The target here is a DUF7793 domain-containing protein from an unclassified Marinomonas, and the sequence below may be only one domain of it. "DUF" means domain of unknown function, so the useful information is in the surface itself.

Target sequence: MFLDDLPFGLFMEIEPNIMEVIINEGVQISRQQIEQMEQGLLQKYQDHPYSLLINRKNAYSHEHDALSRVAELKNVEAMAIIAYTDATAIAAKMHLLYSNNIQIFTDKASALNWLKQNQ

The site is mostly two helical stretches plus nearby loops. One helix offers A87, I90, A91 and M94, a largely nonpolar strip with D86 and K93 adding charge, and it runs on to L96, L97 and Y98. Beside it are H64 and L67, then the loop residues Q28, R56, S61, H62 and E63. The binder is an 86-residue minibinder that meets this site with a β-sheet and one helix, called helix 1 below.

Starting binder: MSSERRPYAVLLVEKGGRRQTFYLFIEVNPDDPDSYSVRLYDDEGEEEGSISGVRSYDLAVEIIEEFAAALEATDAYVVEELPEEQ

Computed backbone of the complex, before any changes:
């Protein structure tokens, strides 16, 4: 499955081995959608490590199984979540319950700098 | 008329001299009685986040308790007590 074929979000490589992800408004992310995303990431990056920049421009949510599946993504070096309000940043901390390689930022430049330092 | 709902927990978060109150609800999926949601609302009634498909009430409670503990441990947030059953 190619990343451009996934209907629930936009996937753009913004730096070498850094994929920006923007999930569509109102999506409830399922375990299956995380698996589809992983298939696309592995098809693009194969055995090379990559990092994710989760740009929370839109409001979306997760199934519980989706959050645990994100923690199991293959070859992910780091994941940065951009949350544009304090309330959204608080909500995004739910991801920290399942993984230690995630950090939350309030602006894209800080998130990107952190990801580059962790490659 | 709106119905009264009781949150499972009230979180008081304080960072950088700013205070915010959040409300956590545990809701049963009406279409699947074995499926719960944890929903986070701010004090203006806006839903800021949710986790759906939680397989038991006890797991939903654990999620809320771990989330509150993580806020206390990782940031300069103040977590007010979680309500006990009433």
């Amino acid at each position: 499955m190619f990343l451009d074929d996934l209907p629930f979000g936009l996937f753009m490589e913004i730096e070498p081995n850094i994929m920006e992800v923007i999930i569509n408004e109102g999506v409830q992310i399922s375990r299956q959608q995380i698996e589809q995303m992983e298939q696309g990431l592995l098809q693009k990056y194969q055995d090379h490590p990559y990092s994710l920049l989760i740009n929370r421009k839109n409001a979306y949510s997760h199934e519980h199984d989706a959050l645990s599946r994100v923690a199991e993504l293959k070859n992910v070096e780091a994941m940065a979540i951009i949350a544009y309000t304090d309330a959204t940043a608080i909500a995004a901390k739910m991801h920290l319950l399942y993984s230690n390689n995630i950090q939350i930022f309030t602006d894209k430049a800080s998130a990107l700098n952190w990801l580059k330092q962790n490659q | 008329m709106s119905s009264e709902r009781r949150p499972y927990a009230v979180l008081l978060v304080e960072k950088g001299g700013r205070r915010q109150t959040f409300y956590l609800f545990i809701e049963v999926n009406p279409d699947d009685p074995d499926s719960y949601s944890v929903r986070l609302y701010d004090d203006e009634g806006e839903e800021e986040g949710s986790i759906s498909g939680v397989r038991s009430y006890d797991l939903a409670v654990e999620i809320i308790e771990e989330f509150a503990a993580a806020l206390e441990a990782t940031d300069a947030y103040v977590v007010e007590e979680l309500p006990e059953e009433q």

Everything here, structures and binding effects alike, is computed; nothing has been measured in a lab. Each mutant is built on the current lead and compared with it, and it becomes the new lead only if it is predicted to do better.

The first mutant is E48→L + A70→I. In the starting design, E48 on strand 4 lies against target A87, while A70 on helix 1 only grazes target L97. For E48→L + A70→I, binding to the target is predicted to be higher, so this becomes the current lead. L48 still covers A87, and its backbone now hydrogen-bonds to R56. I70 reaches both L96 and L97. A likely reason is that both mutations put more nonpolar surface beside nonpolar target residues, but the pair doesn't show which one matters more.

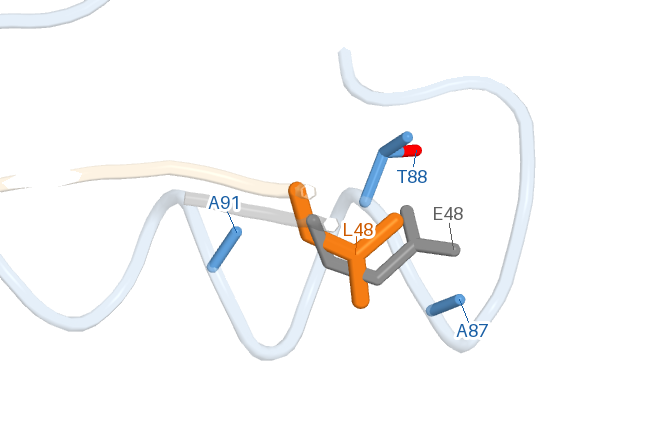
E48→L on the binder, with the old side chain in gray, the new one in orange and target residues A87, T88 and A91 in blue. Only one of the repeated predictions is pictured each time, with dashes for its possible hydrogen bonds; a bond that most other predictions lack is treated as absent in the text.

Next is I51→L + R55→H. I51, on strand 4, sits among target H64, L67 and M94; R55, in the loop after it, forms a salt bridge with target D65. The I51→L + R55→H variant probably binds less strongly, by prediction, so the lead stays. L51 keeps L67 and M94 but loses H64, and H55 has only a hydrogen bond to D65. Swapping a full positive charge for a mostly neutral histidine may cost something, and so may the different shape at 51; the two can't be separated here.

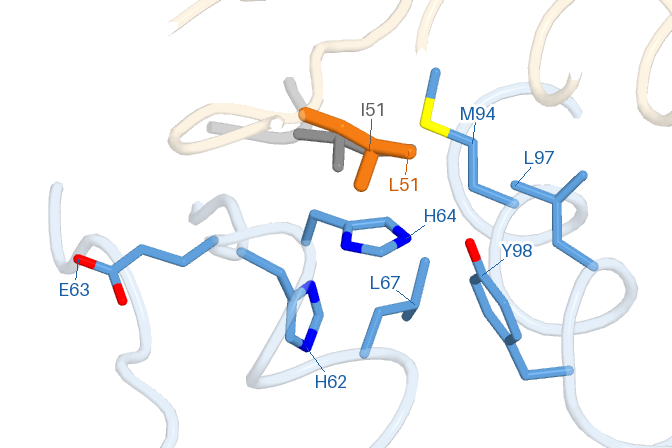
I51→L on the binder, shown with target residues H62, E63, H64, L67, M94, L97 and Y98.

L40→R + I51→L keeps the same change at 51 and adds one on strand 3, where L40 lies against target A91 and M94. The L40→R + I51→L variant showed sharply reduced binding to the target in the prediction, and the current lead is unchanged. The model gives no dependable complex, so there are no new contacts to interpret. A positive charge placed against A91 and M94 is a plausible cause, though I51→L may contribute.

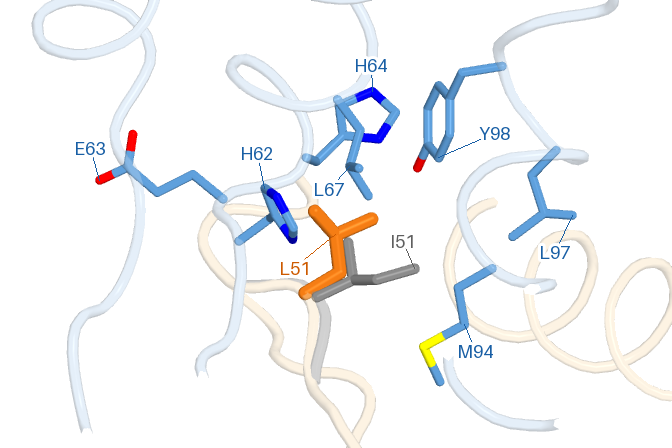
I51→L, with the variant laid onto the earlier design's pose, near target residues H62, E63, H64, L67, M94, L97 and Y98.

E66→M + I70→A goes back to helix 1. E66 makes only light contact with target L97, while I70 covers L96 and L97. For E66→M + I70→A, binding to the target is predicted to be much lower, and the lead is kept. Again the predicted complex isn't trustworthy enough to read contacts from. Alanine offers much less nonpolar surface than isoleucine for L96 and L97, which may explain part of the drop, but E66→M isn't cleared by this mutant.

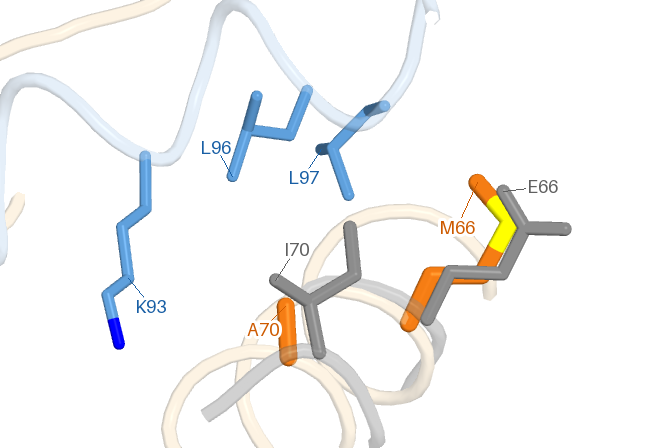
I70→A and E66→M on helix 1, with target residues K93, L96 and L97.

L24→F + S50→M changes two strands. L24, on strand 2, just brushes target M94; S50, on strand 4, shares a backbone-to-backbone hydrogen bond with target H62. The L24→F + S50→M variant probably binds far less strongly, by prediction, so it is not carried forward. Yet F24 still brushes M94, and M50 keeps the H62 bond while adding contact with S61. The contacts don't explain the size of this loss.

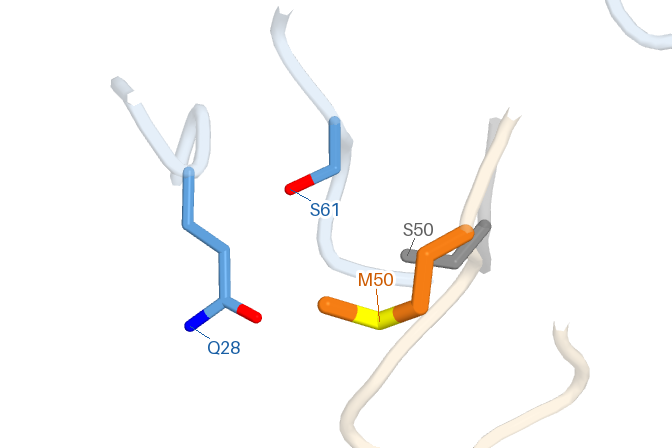
S50→M on strand 4, with target residues Q28 and S61.

S50→N + I51→V alters two neighbors on strand 4: S50, with its backbone bond to H62, and I51, with its nonpolar seat against H64, L67 and M94. The S50→N + I51→V variant showed strongly reduced predicted binding to the target, and the lead stands. V51 touches H64 but no longer L67 or M94. N50 only skims H62 and M94, without the backbone bond, while V13 picks up I90. Valine is one carbon smaller than isoleucine, so lost nonpolar contact at 51 is a reasonable suspect, with N50 as a possible accomplice.

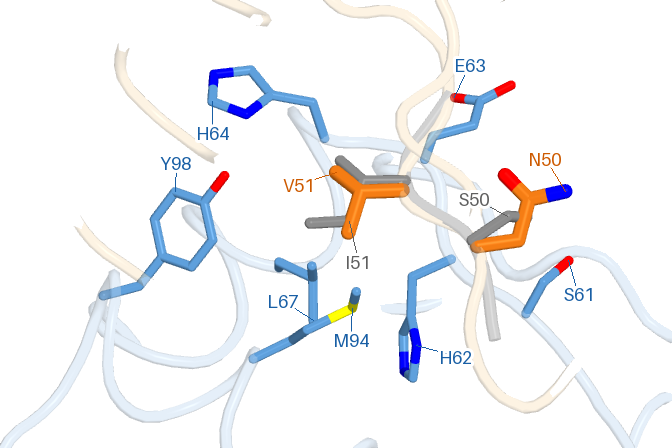
I51→V and S50→N on strand 4, with target residues S61, H62, E63, H64, L67, M94 and Y98.

In L40→D + D75→E, the first residue is the strand 3 leucine against A91 and M94, and the second is a loop aspartate in a salt bridge with target K93. For L40→D + D75→E, binding to the target is predicted to be much lower; the current lead remains. D40 has only faint contact with A91 and M94, and E75 has no steady partner. F22 also loses A87, S50 its bond to H62, and L71 its contact with K93. The likeliest problem is an acid facing nonpolar residues.

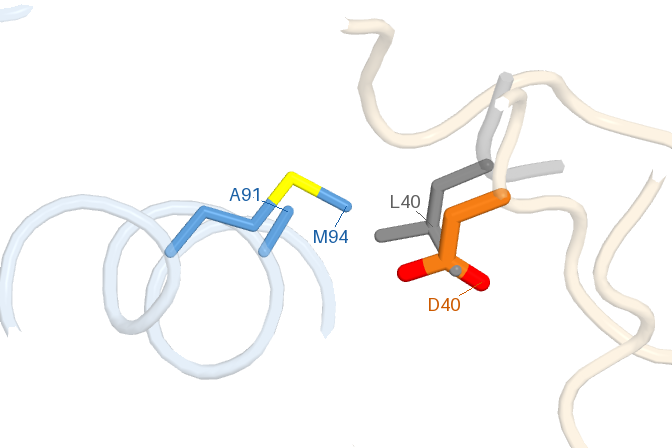
L40→D on strand 3, with target residues A91 and M94.

S50→T + F67→Q pairs the strand 4 serine, bonded through its backbone to H62, with F67 on helix 1, whose ring lies against target I90, K93 and M94. The S50→T + F67→Q variant probably binds far less strongly, according to the model, and the lead doesn't change. No reliable pose comes out. Replacing an aromatic ring with a polar amide would suit I90 and M94 poorly, but S50→T can't be ruled out as a contributor.

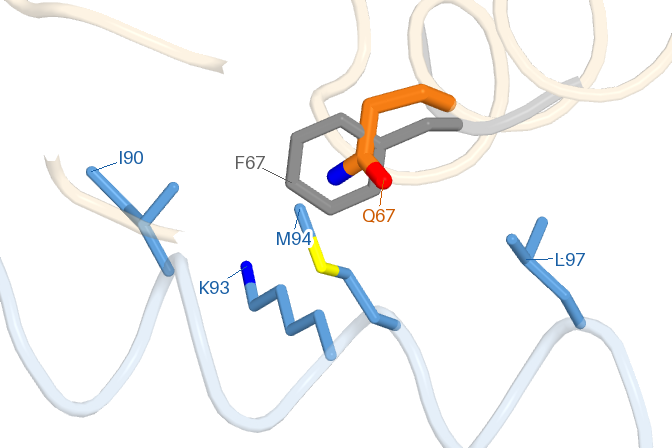
F67→Q on helix 1, with target residues I90, K93, M94 and L97.

L48→F + D75→E combines the strand 4 leucine, which covers A87 and bonds to R56 through its backbone, with the loop aspartate paired to K93. The L48→F + D75→E variant showed essentially unchanged predicted binding to the target, so the current lead stays in place. F48 spreads over A87, I90 and A91, but its bond to R56 is gone, and E75 barely meets K93. I63 gains H64, while L40 loses A91 and S50 loses its H62 bond. The extra aromatic contact may offset those losses.

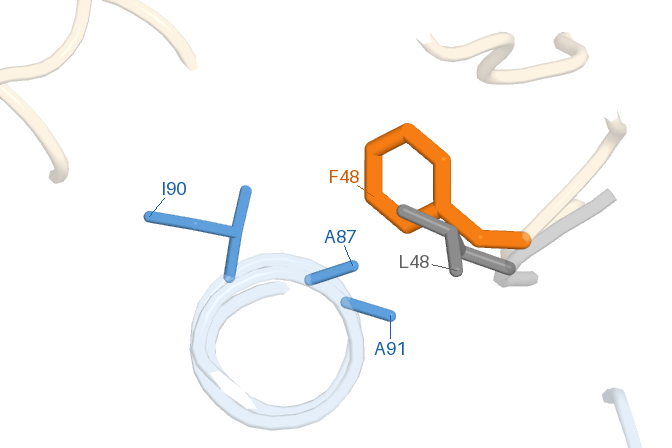
L48→F on strand 4, with target residues A87, I90 and A91.

F22→E + I63→V touches strand 2 and helix 1. F22 sits against target A87 and I90, and I63 lightly touches H64, L97 and Y98. For F22→E + I63→V, binding to the target is predicted to be much lower, and the lead is retained. The model can't place this mutant with confidence. A negative charge where a phenylalanine met A87 and I90 is a likely reason, although I63→V came along with it.

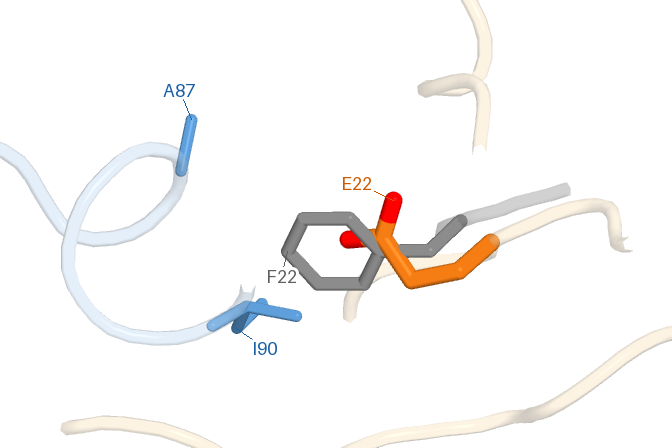
F22→E on strand 2, with target residues A87 and I90.

I51→G + I63→L strips the side chain from the strand 4 isoleucine that meets H64, L67 and M94, and reshapes the helix 1 residue that skims H64, L97 and Y98. The I51→G + I63→L variant probably binds far less strongly, by prediction, leaving the lead as it was. Once more there is no pose worth reading. Glycine has nothing to offer L67 and M94, so the hole at 51 is the natural suspect.

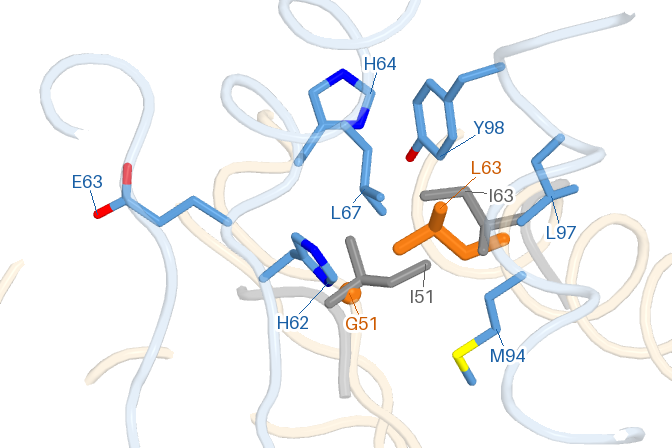
I51→G and I63→L, with the variant laid onto the earlier design's pose, near target residues H62, E63, H64, L67, M94, L97 and Y98.

F22→Y + F67→D takes on both phenylalanines: F22 against A87 and I90, F67 against I90, K93 and M94. The F22→Y + F67→D variant showed heavily reduced predicted binding to the target, so the current lead holds. The complex is too uncertain to give contacts. Tyrosine differs from phenylalanine by one hydroxyl, whereas aspartate brings a charge to I90 and M94; F67→D looks like the harsher change, but this mutant doesn't prove it.

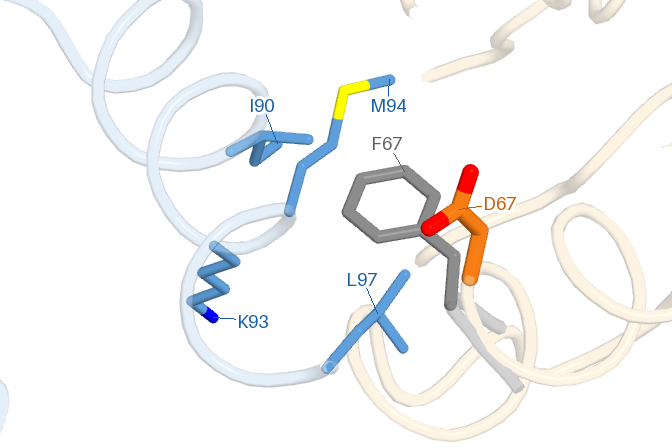
F67→D on helix 1, with target residues I90, K93, M94 and L97.

L48→A + E66→A trims two side chains: L48, which covers A87 and bonds to R56 through its backbone, and E66, which grazes L97. For L48→A + E66→A, binding to the target is predicted to be about steady, and the lead isn't replaced. A48 still lies against A87, A66 still grazes L97, and the backbone bonds to R56 and from S50 to H62 disappear. Perhaps a small nonpolar residue is enough beside an alanine.

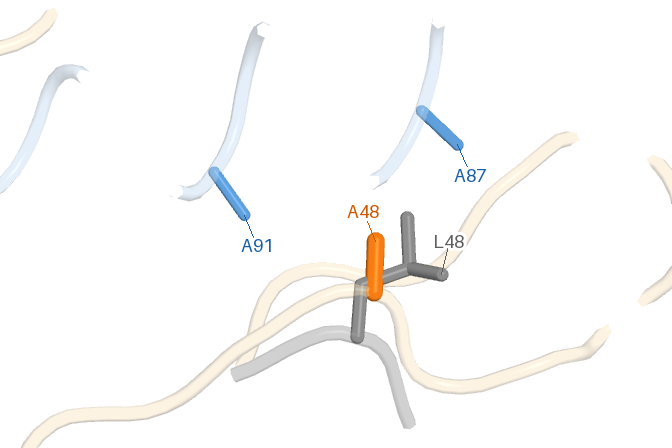
L48→A on strand 4, with target residues A87 and A91.

F67→L + T74→N works along helix 1. F67 covers I90, K93 and M94, while T74 hydrogen-bonds to K93. The F67→L + T74→N variant probably binds less strongly, by prediction, so the current lead is unchanged. L67 now meets M94 and L97 but loses I90 and K93, and N74 has no steady contact. V54 gains H64, while F22 loses A87 and S50 its H62 bond. Leucine is nonpolar but lacks the broad aromatic ring, which may be why the drop is plain rather than large.

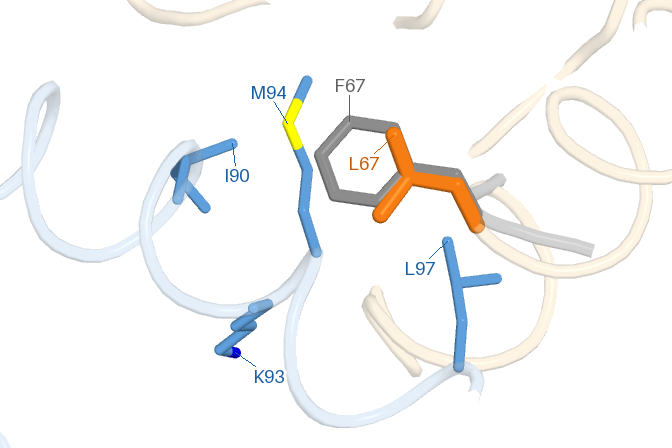
F67→L on helix 1, with target residues I90, K93, M94 and L97.

Q20→V + V54→I changes two residues with little contact in the lead: Q20 on strand 2 brushes D86 and A87, and V54 on strand 4 brushes H64. The Q20→V + V54→I variant showed improved predicted binding to the target, and it takes over as the current lead. V20 has no steady contact, and I54 still only brushes H64. The listed contacts therefore don't explain the gain, and neither mutation can claim it alone.

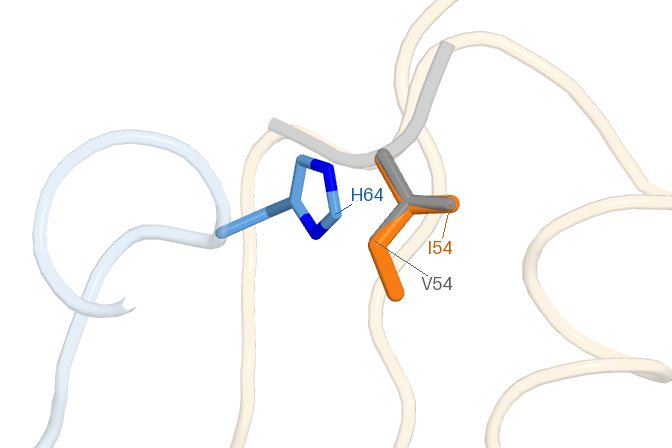
V54→I on strand 4, with target residue H64.

A69→E + T74→V starts from that new lead. A69, on helix 1, has no steady target contact, and T74 hydrogen-bonds to K93. For A69→E + T74→V, binding to the target is predicted to be steady, so the lead stays. E69 still touches nothing, and V74 has lost the bond, as valine has no hydroxyl. The D75 salt bridge with K93 and the F22 contact with A87 also go, but I54 and L59 gain H64 and I70 gains K93. Those gains may balance the losses.

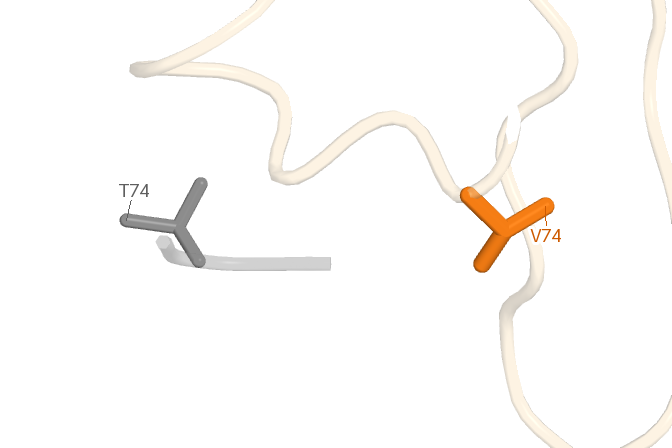
T74→V on helix 1, with the old binder laid onto the new pose and no target residue close enough to be drawn.

S2→P + T74→V repeats the change at 74, next to K93, and pairs it with S2, a residue in the N-terminal loop that has no steady contact with the target. The S2→P + T74→V variant probably binds about as strongly, by prediction, and the current lead is kept. P2 is equally idle. The K93 contacts from 74 and D75 vanish again, F22 loses A87 and L40 loses A91, while I54 and L59 settle against H64. The K93 bond at 74 seems dispensable.

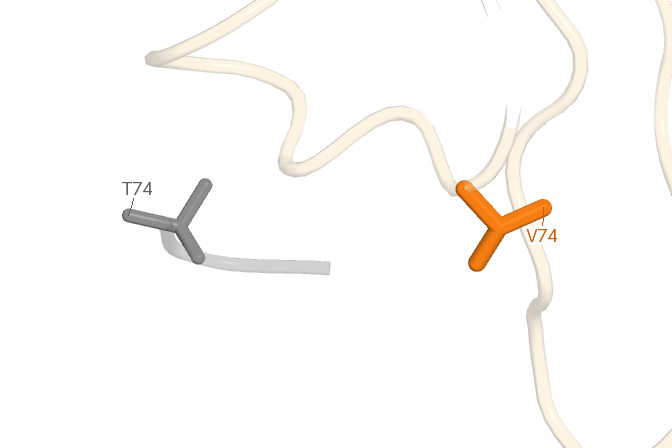
T74→V on helix 1, with the old binder laid onto the new pose and no target residue close enough to be drawn.

S50→V + L71→A changes S50, which in this lead only skims S61, H62 and M94, and L71 on helix 1, which lies against I90 and K93. The S50→V + L71→A variant showed roughly unchanged predicted binding to the target, so the lead isn't displaced. V50 rests on S61 and has the backbone bond to H62, while A71 barely reaches I90 and K93. V13 gains I90, V20 gains A87, and F67 trades L97 for A91; T74 and D75 both lose K93. New nonpolar contacts may be compensating for the smaller residue at 71.

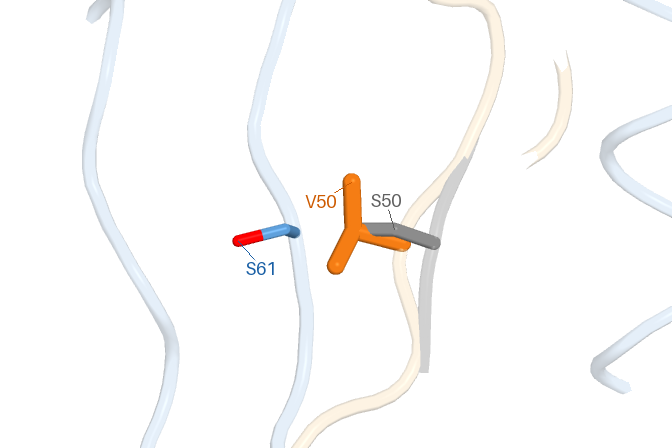
S50→V on strand 4, with target residue S61.

V20→L + I63→L enlarges the strand 2 valine, which has no steady contact, and reshapes the helix 1 isoleucine that skims H64, L97 and Y98. For V20→L + I63→L, binding to the target is predicted to be higher, and this mutant becomes the current lead. L20 now lies against D86, L63 rests on L97, and I54 firms up its contact with H64. The extra nonpolar contact, particularly leucine on leucine at L97, is a plausible reason, but the two mutations aren't separated.

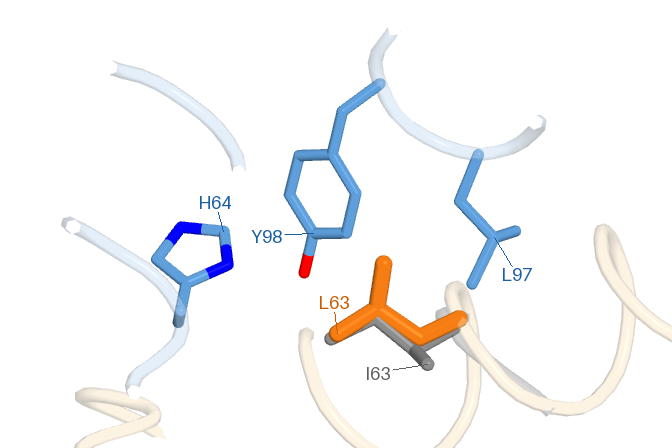
I63→L on helix 1, with target residues H64, L97 and Y98.

That is the best design overall, and it is predicted to bind far better than the starting one. It carries five changes from the start: Q20→L, E48→L, V54→I, I63→L and A70→I.

Final binder: MSSERRPYAVLLVEKGGRRLTFYLFIEVNPDDPDSYSVRLYDDEGEELGSISGIRSYDLAVELIEEFAAILEATDAYVVEELPEEQ

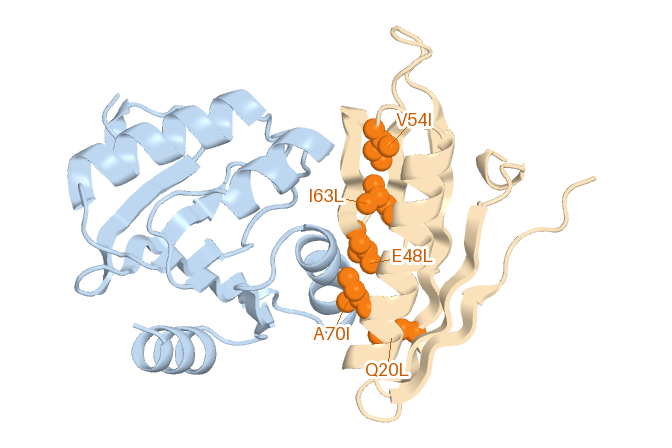
The whole final complex, with the target in pale blue, the binder in pale orange and the side chains that differ from the start as orange spheres.

So what does this target want from a binder? The predictions favor a broad nonpolar face with a few polar contacts around it. At the center, F22 covers A87 and I90, L40 covers A91 and M94, and F67 spans I90, K93, M94 and L97. Keep 22 and 67 aromatic and 40 nonpolar. Every mutant with a charge at one of these positions is predicted to do far worse, although each carried a second mutation. Leucine at 67 came with a smaller loss.

I51 fits among H64, L67 and M94, and the predictions favor leaving it alone: leucine, valine and glycine there all appear in weaker mutants, always with a partner. On helix 1, I70 and L63 suit L96 and L97, so bulky nonpolar side chains are the sensible choice. The evidence for 63 is mixed, since leucine also appears in a poor mutant, but that one had I51→G beside it.

Position 48 is more forgiving: leucine, phenylalanine and alanine all appear in mutants at the better level, so nonpolar seems to matter more than size. Leucine at 20 and isoleucine at 54 belong to improved pairs, but their individual shares are unknown. S50 deserves care, because asparagine, threonine and methionine there all came in much weaker mutants, while valine with L71→A held steady.

The polar contacts with K93 look secondary. T74→V is tolerated twice and D75→E once, so the final design's hydrogen bond from T74 and salt bridge from D75 are reasonable to keep but not where the predictions put most of the weight. Above all, avoid placing charge against the A87, I90, A91 and M94 strip, or shrinking the side chains that fill it.